Side-chain changes in a helical minibinder against an Agaricineae RapZ C-terminal domain-containing protein

The target is the RapZ C-terminal domain-containing protein from Agaricineae; the sequence used may be one domain of it. The binder is a minibinder of 76 residues. The structures and the binding outcomes described here all come from computer prediction, and none has been measured in a laboratory.

Target sequence: MSNDHDYPSDSSHGQLFENTNHADSLENDLPTIKITSFGHRRGPLLPTPDLSFDCRALPNPPKNVRTGHTGLSKALRDALFSKEEVQRRFQDICTFINAHIQQAQANGEQSISVGVFCELGKHRSVSMVEQLGQTRFNGWNVVVEHRDVHLRRSNQKNKLRRDRHSEEDNSDSDKL

Starting binder sequence: SYSAFYQALESNKAFEENKPLIYFFAIASSVGKYEEAEKVFRKLKSLSNPKEIEEMKKFFREFEMYDALEIVEKLQ

A model of the two together, with the target as the first chain:
């Protein structure tokens, strides 16, 4: 039974070795793709990433999986990715990243920075980045970061301003 | 790096659904992966009308993507 849960973490003996052999391809020597989720409302990433992907046009996950959850929830991600539009956006993002990798490799670059955002940085962008973090980019370590996923909402902007014009139209807001 | 080219491509309304392939084609051309670039361009051509191909050439001239432009001129 070949089970994919067993990744090969086979060797840990090489660390006593202080060689100057540049041919060694240790995992901590691989170039890195850092993929960061964030909310448009919370300001841009600094420094500016090499690529930045807008996910605000994607549908919000259904309320029954969204309430009290973020894109860190598998149930929320599964509901979001059940939609073909979300799968298409994911594939497009992978195509951009794989393209950018080619020029980074040709130039000997050691890092790529990628931003993915939605409105508040809790659901759509976090879901996308979690999926990208499970994606294999051969020859690159993938590091995932979620800048805004745990930031608390201001209670007063939700309830005290009932007559806000845009609130009635904000069915796609990333509310907890 | 190609960050400025990426940003300009993303804002260009002429290439609504083909932007990922255009980006891939331009970069593959620039790094000398010409066989791969030609395969991608043949797909782009099948997905594009002649007006989009002309906009692609204009865009590549603006960003000095001459390897990509040469392949388009050859295979269009």
């Amino acid at each position: 039974m070949s089970n994919d849960h067993d990744y090969p973490s086979d060797s840990s003996h090489g660390q006593l070795f202080e060689n100057t052999n540049h041919a060694d391809s240790l995992e901590n020597d691989l170039p890195t793709i850092k993929i960061t989720s964030f909310g448009h409302r919370r300001g841009p990433l600094l420094p500016t990433p090499d690529l930045s992907f807008d996910c605000r046009a994607l549908p919000n996950p259904p309320k029954n999986v969204r309430t009290g959850h973020t894109g860190l929830s598998k149930a929320l991600r599964d509901a979001l990715f059940s939609k073909e539009e979300v799968q298409r956006r994911f594939q497009d993002i992978c195509t951009f990243i794989n393209a950018h990798i080619q020029q980074a490799q040709a130039n000997g670059e050691q890092s790529i920075s990628v931003g993915v955002f939605c409105e508040l940085g809790k659901h759509r962008s976090v879901s996308m980045v979690e999926q990208l973090g499970q994606t294999r980019f051969n020859g690159w370590n993938v590091v995932v970061e979620h800048r805004d996923v745990h930031l608390r909402r201001s209670n007063q902007k939700n309830k005290l301003r009932r007559d806000r014009h845009s609130e009635e139209d904000n069915s796609d807001s990333d509310k907890l | 790096s190609y960050s400025a080219f990426y940003q300009a491509l993303e804002s260009n309304k002429a290439f609504e659904e083909n932007k990922p392939l255009i980006y891939f084609f331009a970069i593959a051309s620039s790094v000398g992966k010409y066989e791969e670039a030609e395969k991608v361009f043949r797909k782009l051509k099948s997905l594009s009308n002649p007006k989009e191909i002309e906009e692609m050439k204009k865009f590549f001239r603006e960003f000095e993507m001459y390897d990509a432009l040469e392949i388009v001129e050859k295979l269009q």

In the predicted complex, the starting design lays its first two helices against two parts of the target. One is a stretch of loop and strand from Thr48 to Phe53. The other is a helical surface running from Asp92 to Ala106. From binder helix 1, Tyr2 meets Gln103, Ser3 hydrogen-bonds to the backbone of Asp50, Tyr6 sits against Leu51, Phe53 and Phe96 and hydrogen-bonds to the backbone of Ser52, and Glu10 rests on Phe96. From binder helix 2, Pro20, Tyr23, Phe24, Ile27 and Val31 line up along the target's helical surface. Each trial below changes the working design, which is the best design so far.

Trial 1. The change is P20E. In the working design, binder Pro20, on helix 2, packs against target Asp92, Thr95 and Phe96. P20E probably impairs binding, and by a large margin in the prediction, so the working design stays as it is. The model does not settle on a placement for the variant, so no new contacts can be read. A likely reason is that a charged side chain is a poor replacement for a compact nonpolar one beside Phe96.

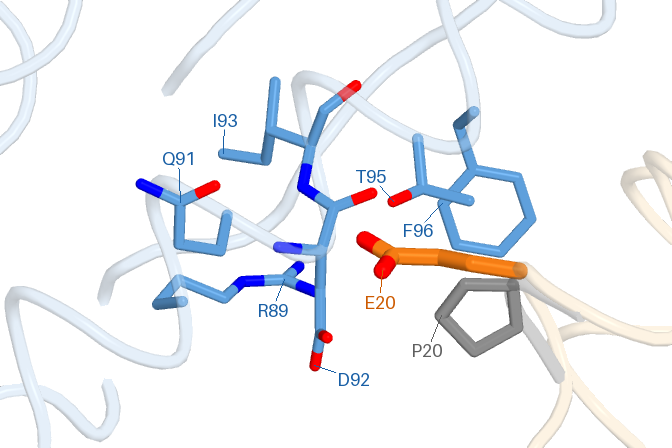
P20E, with the old side chain in gray, the new one in orange and target residues including Asp92, Thr95 and Phe96 in blue. The close-ups each come from a single predicted structure, whose polar contacts are dashed; a bond that most other predictions lack is treated as absent in the text.

Trial 2. Three changes come together: S1I + A28N + K33R. Binder Ser1, in the leading loop, lightly touches target Gln103 and Glu109, while Ala28 on helix 2 and Lys33 in the loop after it each graze Gln102. Binding after S1I + A28N + K33R is predicted to be much weaker, and the working design is kept. The variant has no reliable predicted pose. The old contacts were slight and do not explain so large a loss, nor can the trial say which change is responsible.

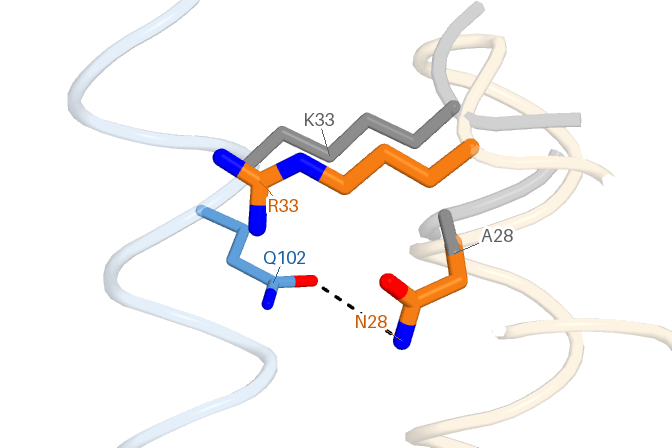
A28N and K33R, shown near target Gln102.

Trial 3. The change is P20R, at the same helix 2 position as in trial 1, where Pro20 lies against target Asp92, Thr95 and Phe96. After P20R, the predicted affinity for the target is far lower, so proline remains in the working design. Again the model gives no dependable placement. Arginine could in principle pair with the acidic Asp92, but any such benefit does not show. Perhaps a charge of either sign sits badly against Phe96.

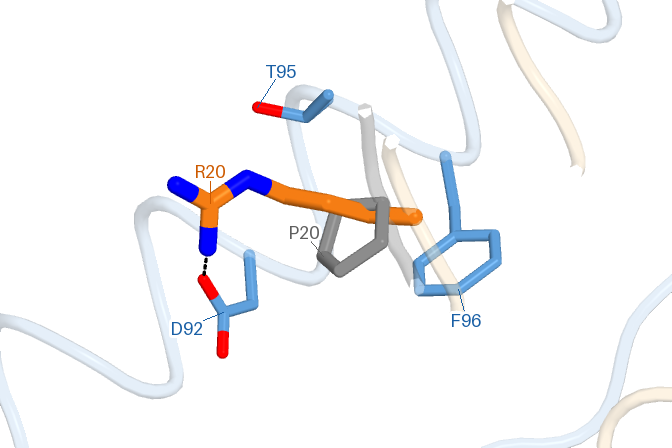
P20R, shown with target Asp92, Thr95 and Phe96.

Trial 4. The change is Y23F. Binder Tyr23, in the middle of helix 2, packs against target Phe96, Ala99 and His100 and also hydrogen-bonds to His100. Y23F probably impairs binding, according to the prediction, and the change is not carried forward. Phe23 still packs on Phe96 and Ala99, but its contact with His100 is gone. The ring is kept and only the hydroxyl is removed, so the lost hydrogen bond is a plausible cause.

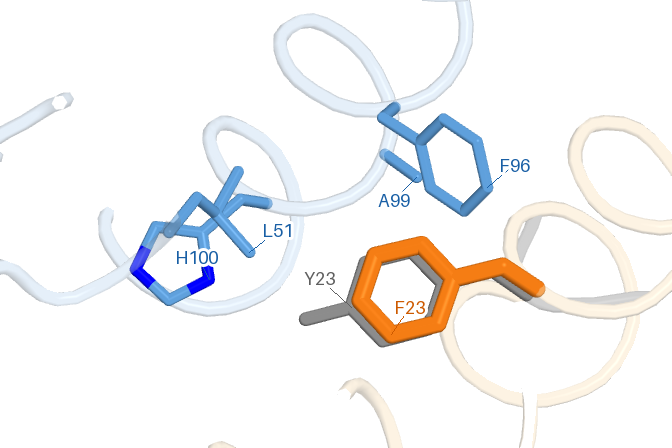
Y23F, shown with target Leu51, Phe96, Ala99 and His100.

Trial 5. The change is S3Y. Binder Ser3, near the start of helix 1, hydrogen-bonds to the backbone of target Asp50. Binding after S3Y is predicted to be about the same, and the working design keeps serine. Tyr3 packs against Thr48 and Asp50 instead of making the hydrogen bond. The wider contact of a larger side chain may roughly offset what is lost.

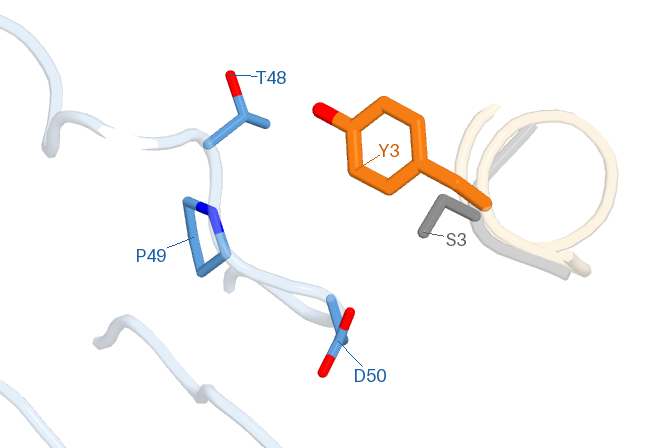
S3Y, shown with target Thr48, Pro49 and Asp50.

Trial 6. The change is E10Q. Binder Glu10, on helix 1, packs against target Phe96. After E10Q, the affinity for the target is predicted to be lower, and glutamate stays. Gln10 only grazes Phe96. The two side chains are nearly the same size, so the loss may come from the missing charge, though the contacts do not show how that charge would help.

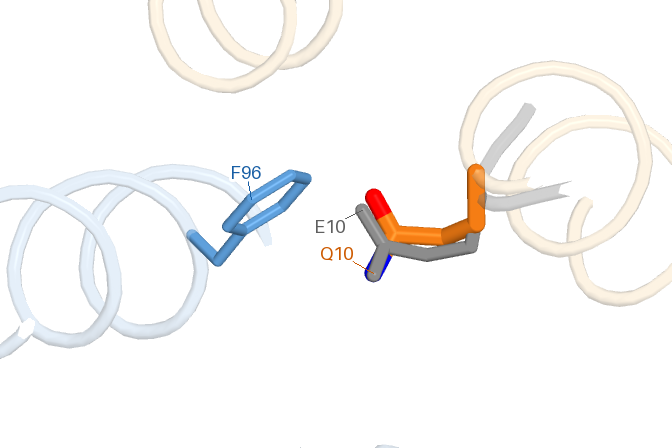
E10Q, shown with target Phe96.

Trial 7. The change is V31A. Binder Val31, toward the end of helix 2, packs against target Gln102, Gln103 and Ala106. V31A probably impairs binding, with a large predicted loss, and the working design is unchanged. The model finds no trustworthy pose for the variant. Alanine is smaller than valine, and probably fills less of the space beside these three residues.

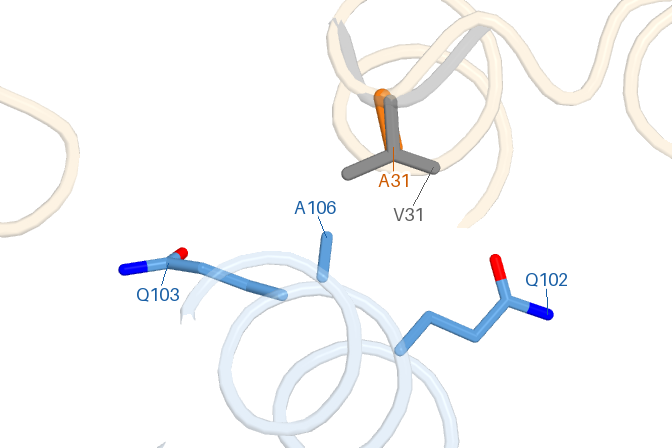
V31A, shown with target Gln102, Gln103 and Ala106.

Trial 8. The change is E10D, at the helix 1 position where Glu10 lies against target Phe96. Binding after E10D is predicted to be weaker, so glutamate stays in place. Asp10 keeps the negative charge but holds no lasting contact with the target. Its side chain is shorter, which probably leaves it unable to reach Phe96 as glutamate does.

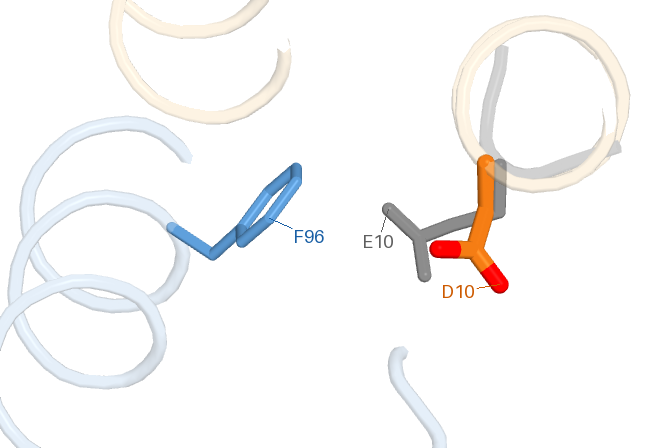
E10D, shown with target Phe96.

Trial 9. Three changes come together: K19F + Y23F + E36G. On helix 2, binder Lys19 brushes target Phe96, and Tyr23 packs on Phe96, Ala99 and His100 with a hydrogen bond to His100. On helix 3, Glu36 lightly touches Gln102. After K19F + Y23F + E36G, the predicted affinity for the target is far lower, and none of the changes is kept. No secure pose emerges. Y23F alone was also predicted to weaken binding, though less severely; how the rest of the loss divides among the changes is unknown.

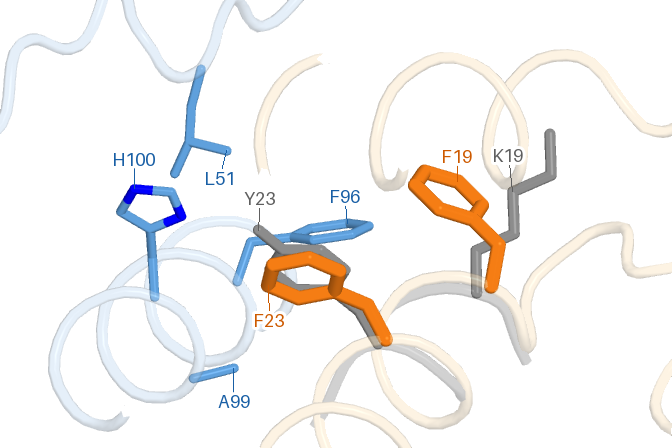
K19F and Y23F, shown with target Leu51, Phe96, Ala99 and His100.

Trial 10. The change is S3R, at the helix 1 position where Ser3 hydrogen-bonds to the backbone of target Asp50. S3R probably improves binding, in the model's estimate, and it becomes part of the working design. Arg3 forms a salt bridge with Asp50, hydrogen-bonds to the backbone of Thr48 and Pro49, and packs on Thr48. The likely reason is charge: a positive side chain suits an acidic neighbor.

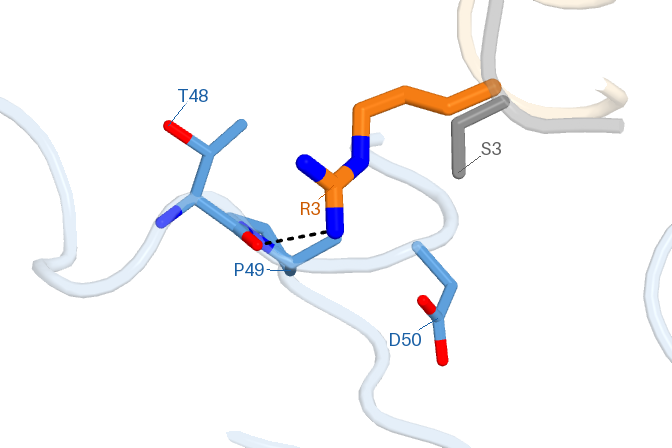
S3R, shown with target Thr48, Pro49 and Asp50.

Trial 11. Three changes come together: Y2W + E17H + F24K. Binder Tyr2, on helix 1, packs on target Gln103; Glu17, in the loop between helices 1 and 2, grazes Arg88; and Phe24, on helix 2, packs on Thr95, Asn98, Ala99 and Gln102. Binding after Y2W + E17H + F24K is predicted to be stronger, and all three changes enter the working design. Trp2 still packs on Gln103, His17 has no steady partner, and Lys24 keeps only Thr95 and Ala99. Elsewhere, Ile27 gains contact with Gln102 while Glu10 loses Phe96. These contacts do not account for the gain, and no single change can be given the credit.

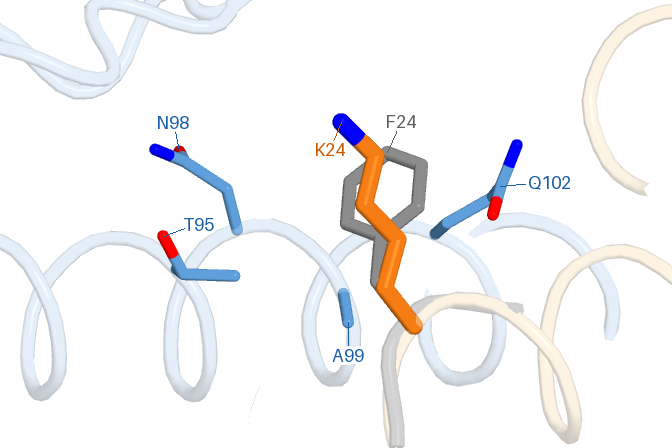
F24K, shown with target Thr95, Asn98, Ala99 and Gln102.

Trial 12. The change is E36N. Binder Glu36, on helix 3, now hydrogen-bonds to target Gln102. After E36N, the affinity for the target is predicted to be about the same, and the working design keeps glutamate. Asn36 makes no steady contact, and Ile27 and Val31 also lose their contact with Gln102. The hydrogen bond from Glu36 therefore seems to add little to the predicted binding.

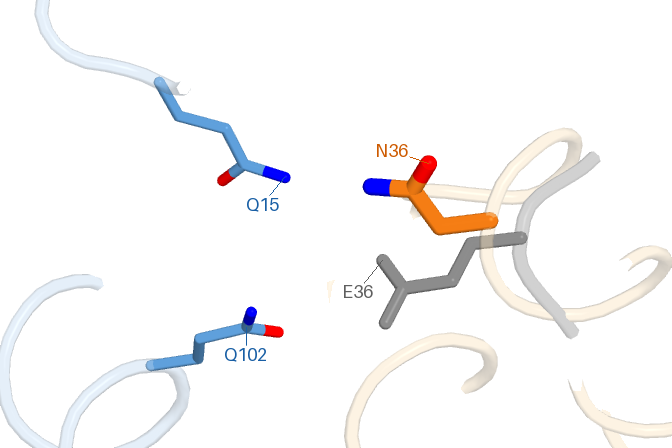
E36N, shown with target Gln15 and Gln102.

Trial 13. The change is Y23H. In the current working design, binder Tyr23 packs on target Leu51, Phe96, Ala99 and His100 and hydrogen-bonds to His100. Y23H probably impairs binding, and the predicted loss is large, so tyrosine stays. His23 still packs on Phe96, Ala99 and His100, but it loses Leu51 and the hydrogen bond; Val31 also loses Gln103. Histidine's smaller ring probably covers less of this surface.

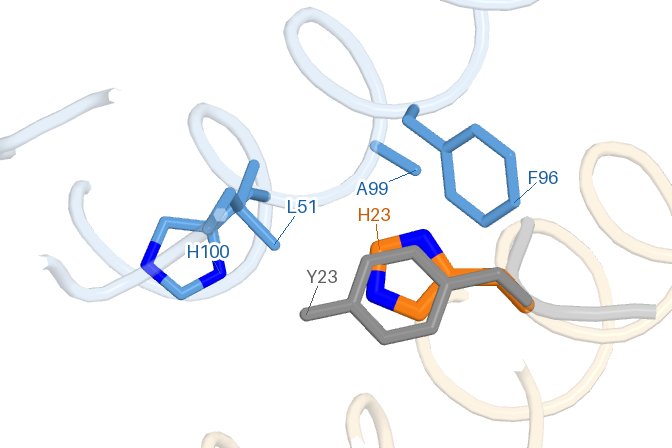
Y23H, shown with target Leu51, Phe96, Ala99 and His100.

Trial 14. Three changes come together: Y6M + L9E + P20R. On helix 1, binder Tyr6 packs on target Leu51, Ser52, Phe53 and Phe96 and hydrogen-bonds to the backbone of Ser52, while Leu9 lightly touches Phe96. On helix 2, Pro20 packs on Asp92, Thr95 and Phe96. Binding after Y6M + L9E + P20R is predicted to be much weaker, and the working design is retained. The variant's pose is too uncertain to read. P20R alone was comparably damaging in the earlier background, so the separate effects of Y6M and L9E remain unknown.

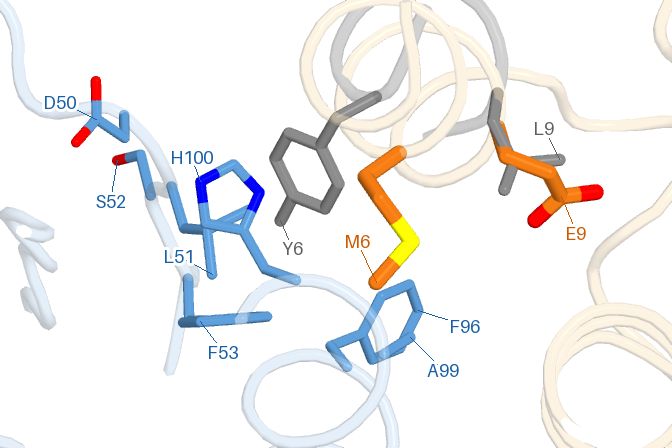
Y6M and L9E, shown with target residues including Leu51, Ser52, Phe53 and Phe96.

Trial 15. The change is I27H. Binder Ile27, on helix 2, packs against target Ala99, Gln102 and Gln103. After I27H, the predicted affinity for the target is far lower, and isoleucine stays. The model offers no firm placement for the variant. Histidine is more polar than isoleucine, and is probably a poorer match for the surface around Ala99.

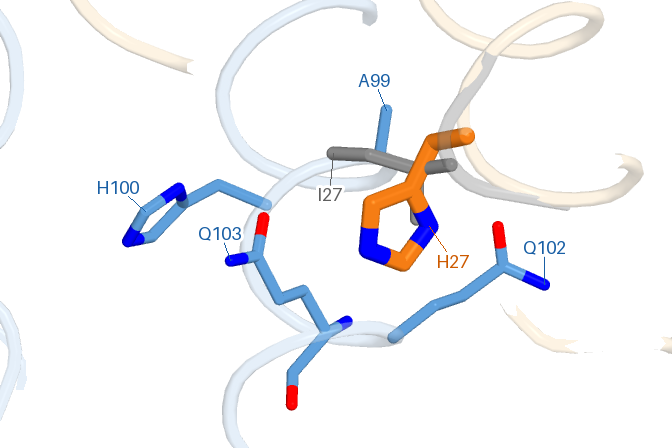
I27H, shown with target Ala99, His100, Gln102 and Gln103.

Trial 16. The change is A28S. Binder Ala28, on helix 2, only skims target Gln102. A28S probably makes no real difference to binding, as far as the prediction can tell, and alanine stays. Ser28 has the same faint contact with Gln102. The change is small and the position lies at the margin of the interface, which fits the result.

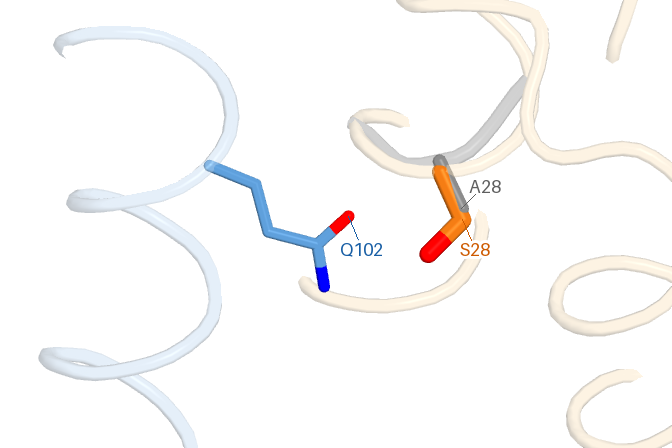
A28S, shown with target Gln102.

Trial 17. The change is P20H, on helix 2, where binder Pro20 packs on target Asp92, Thr95 and Phe96. Binding after P20H is predicted to be about the same, and the working design keeps proline. His20 packs on the same three residues and adds a hydrogen bond to Asp92, without a visible gain. Unlike glutamate or arginine, histidine is often uncharged and has an aromatic ring, which may be why Phe96 tolerates it.

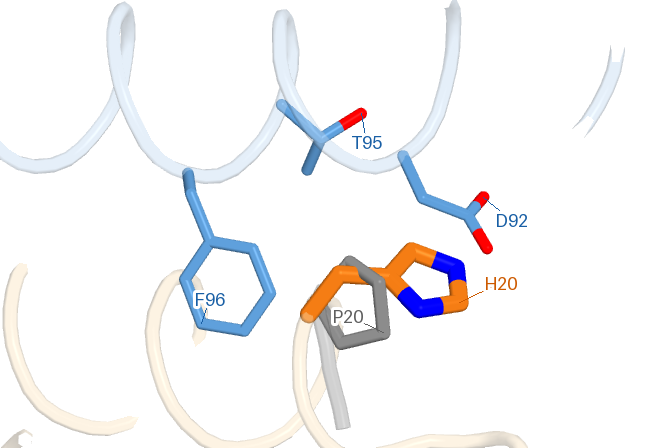
P20H, shown with target Asp92, Thr95 and Phe96.

The best design overall is the one reached in trial 11, which carries Y2W, S3R, E17H and F24K. Its predicted binding is far better than that of the starting design, and its interface is modelled with confidence.

Final binder sequence: SWRAFYQALESNKAFEHNKPLIYKFAIASSVGKYEEAEKVFRKLKSLSNPKEIEEMKKFFREFEMYDALEIVEKLQ

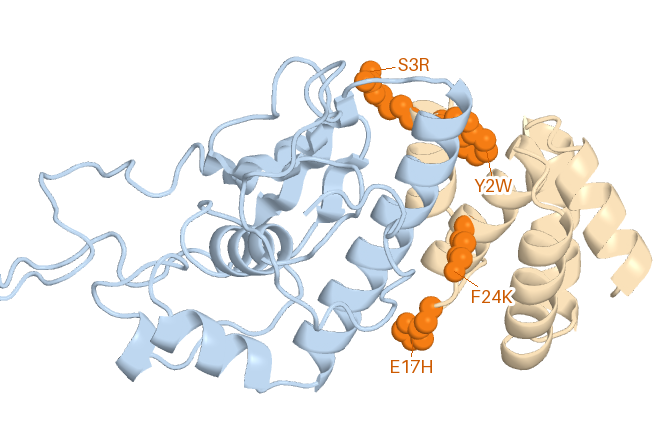
The whole final complex, with the target in pale blue, the binder in pale orange and the side chains that differ from the start as orange spheres.

What this target wants from a binder

The predictions favor a binder whose helix 2 fits closely along the target's helical surface. At position 23 they favor tyrosine, which combines a broad ring with a hydrogen bond to target His100; phenylalanine and histidine both fall short. At position 27 they favor isoleucine over histidine beside Ala99, Gln102 and Gln103, and at position 31 valine over the smaller alanine. Position 20, facing Asp92, Thr95 and Phe96, accepts proline or histidine, but glutamate and arginine are best avoided.

On helix 1, position 3 favors arginine, which can pair with target Asp50; serine and tyrosine are predicted to do less well. Tyr6 makes many contacts around Leu51 to Phe53, so keeping it is sensible, though it was changed only alongside others. At position 10, glutamate was predicted to be better than glutamine or aspartate in the starting background, yet the final design binds better in the prediction without its contact to Phe96. That contact is therefore not essential.

Tryptophan at 2, histidine at 17 and lysine at 24 are favored only as a group. Positions 28 and 36 tolerate the single changes tried, serine and asparagine, and look like places of lesser consequence. The broader lesson is to put effort where the side chain has substantial contacts, and to match its size, polarity and charge to the target residues it meets.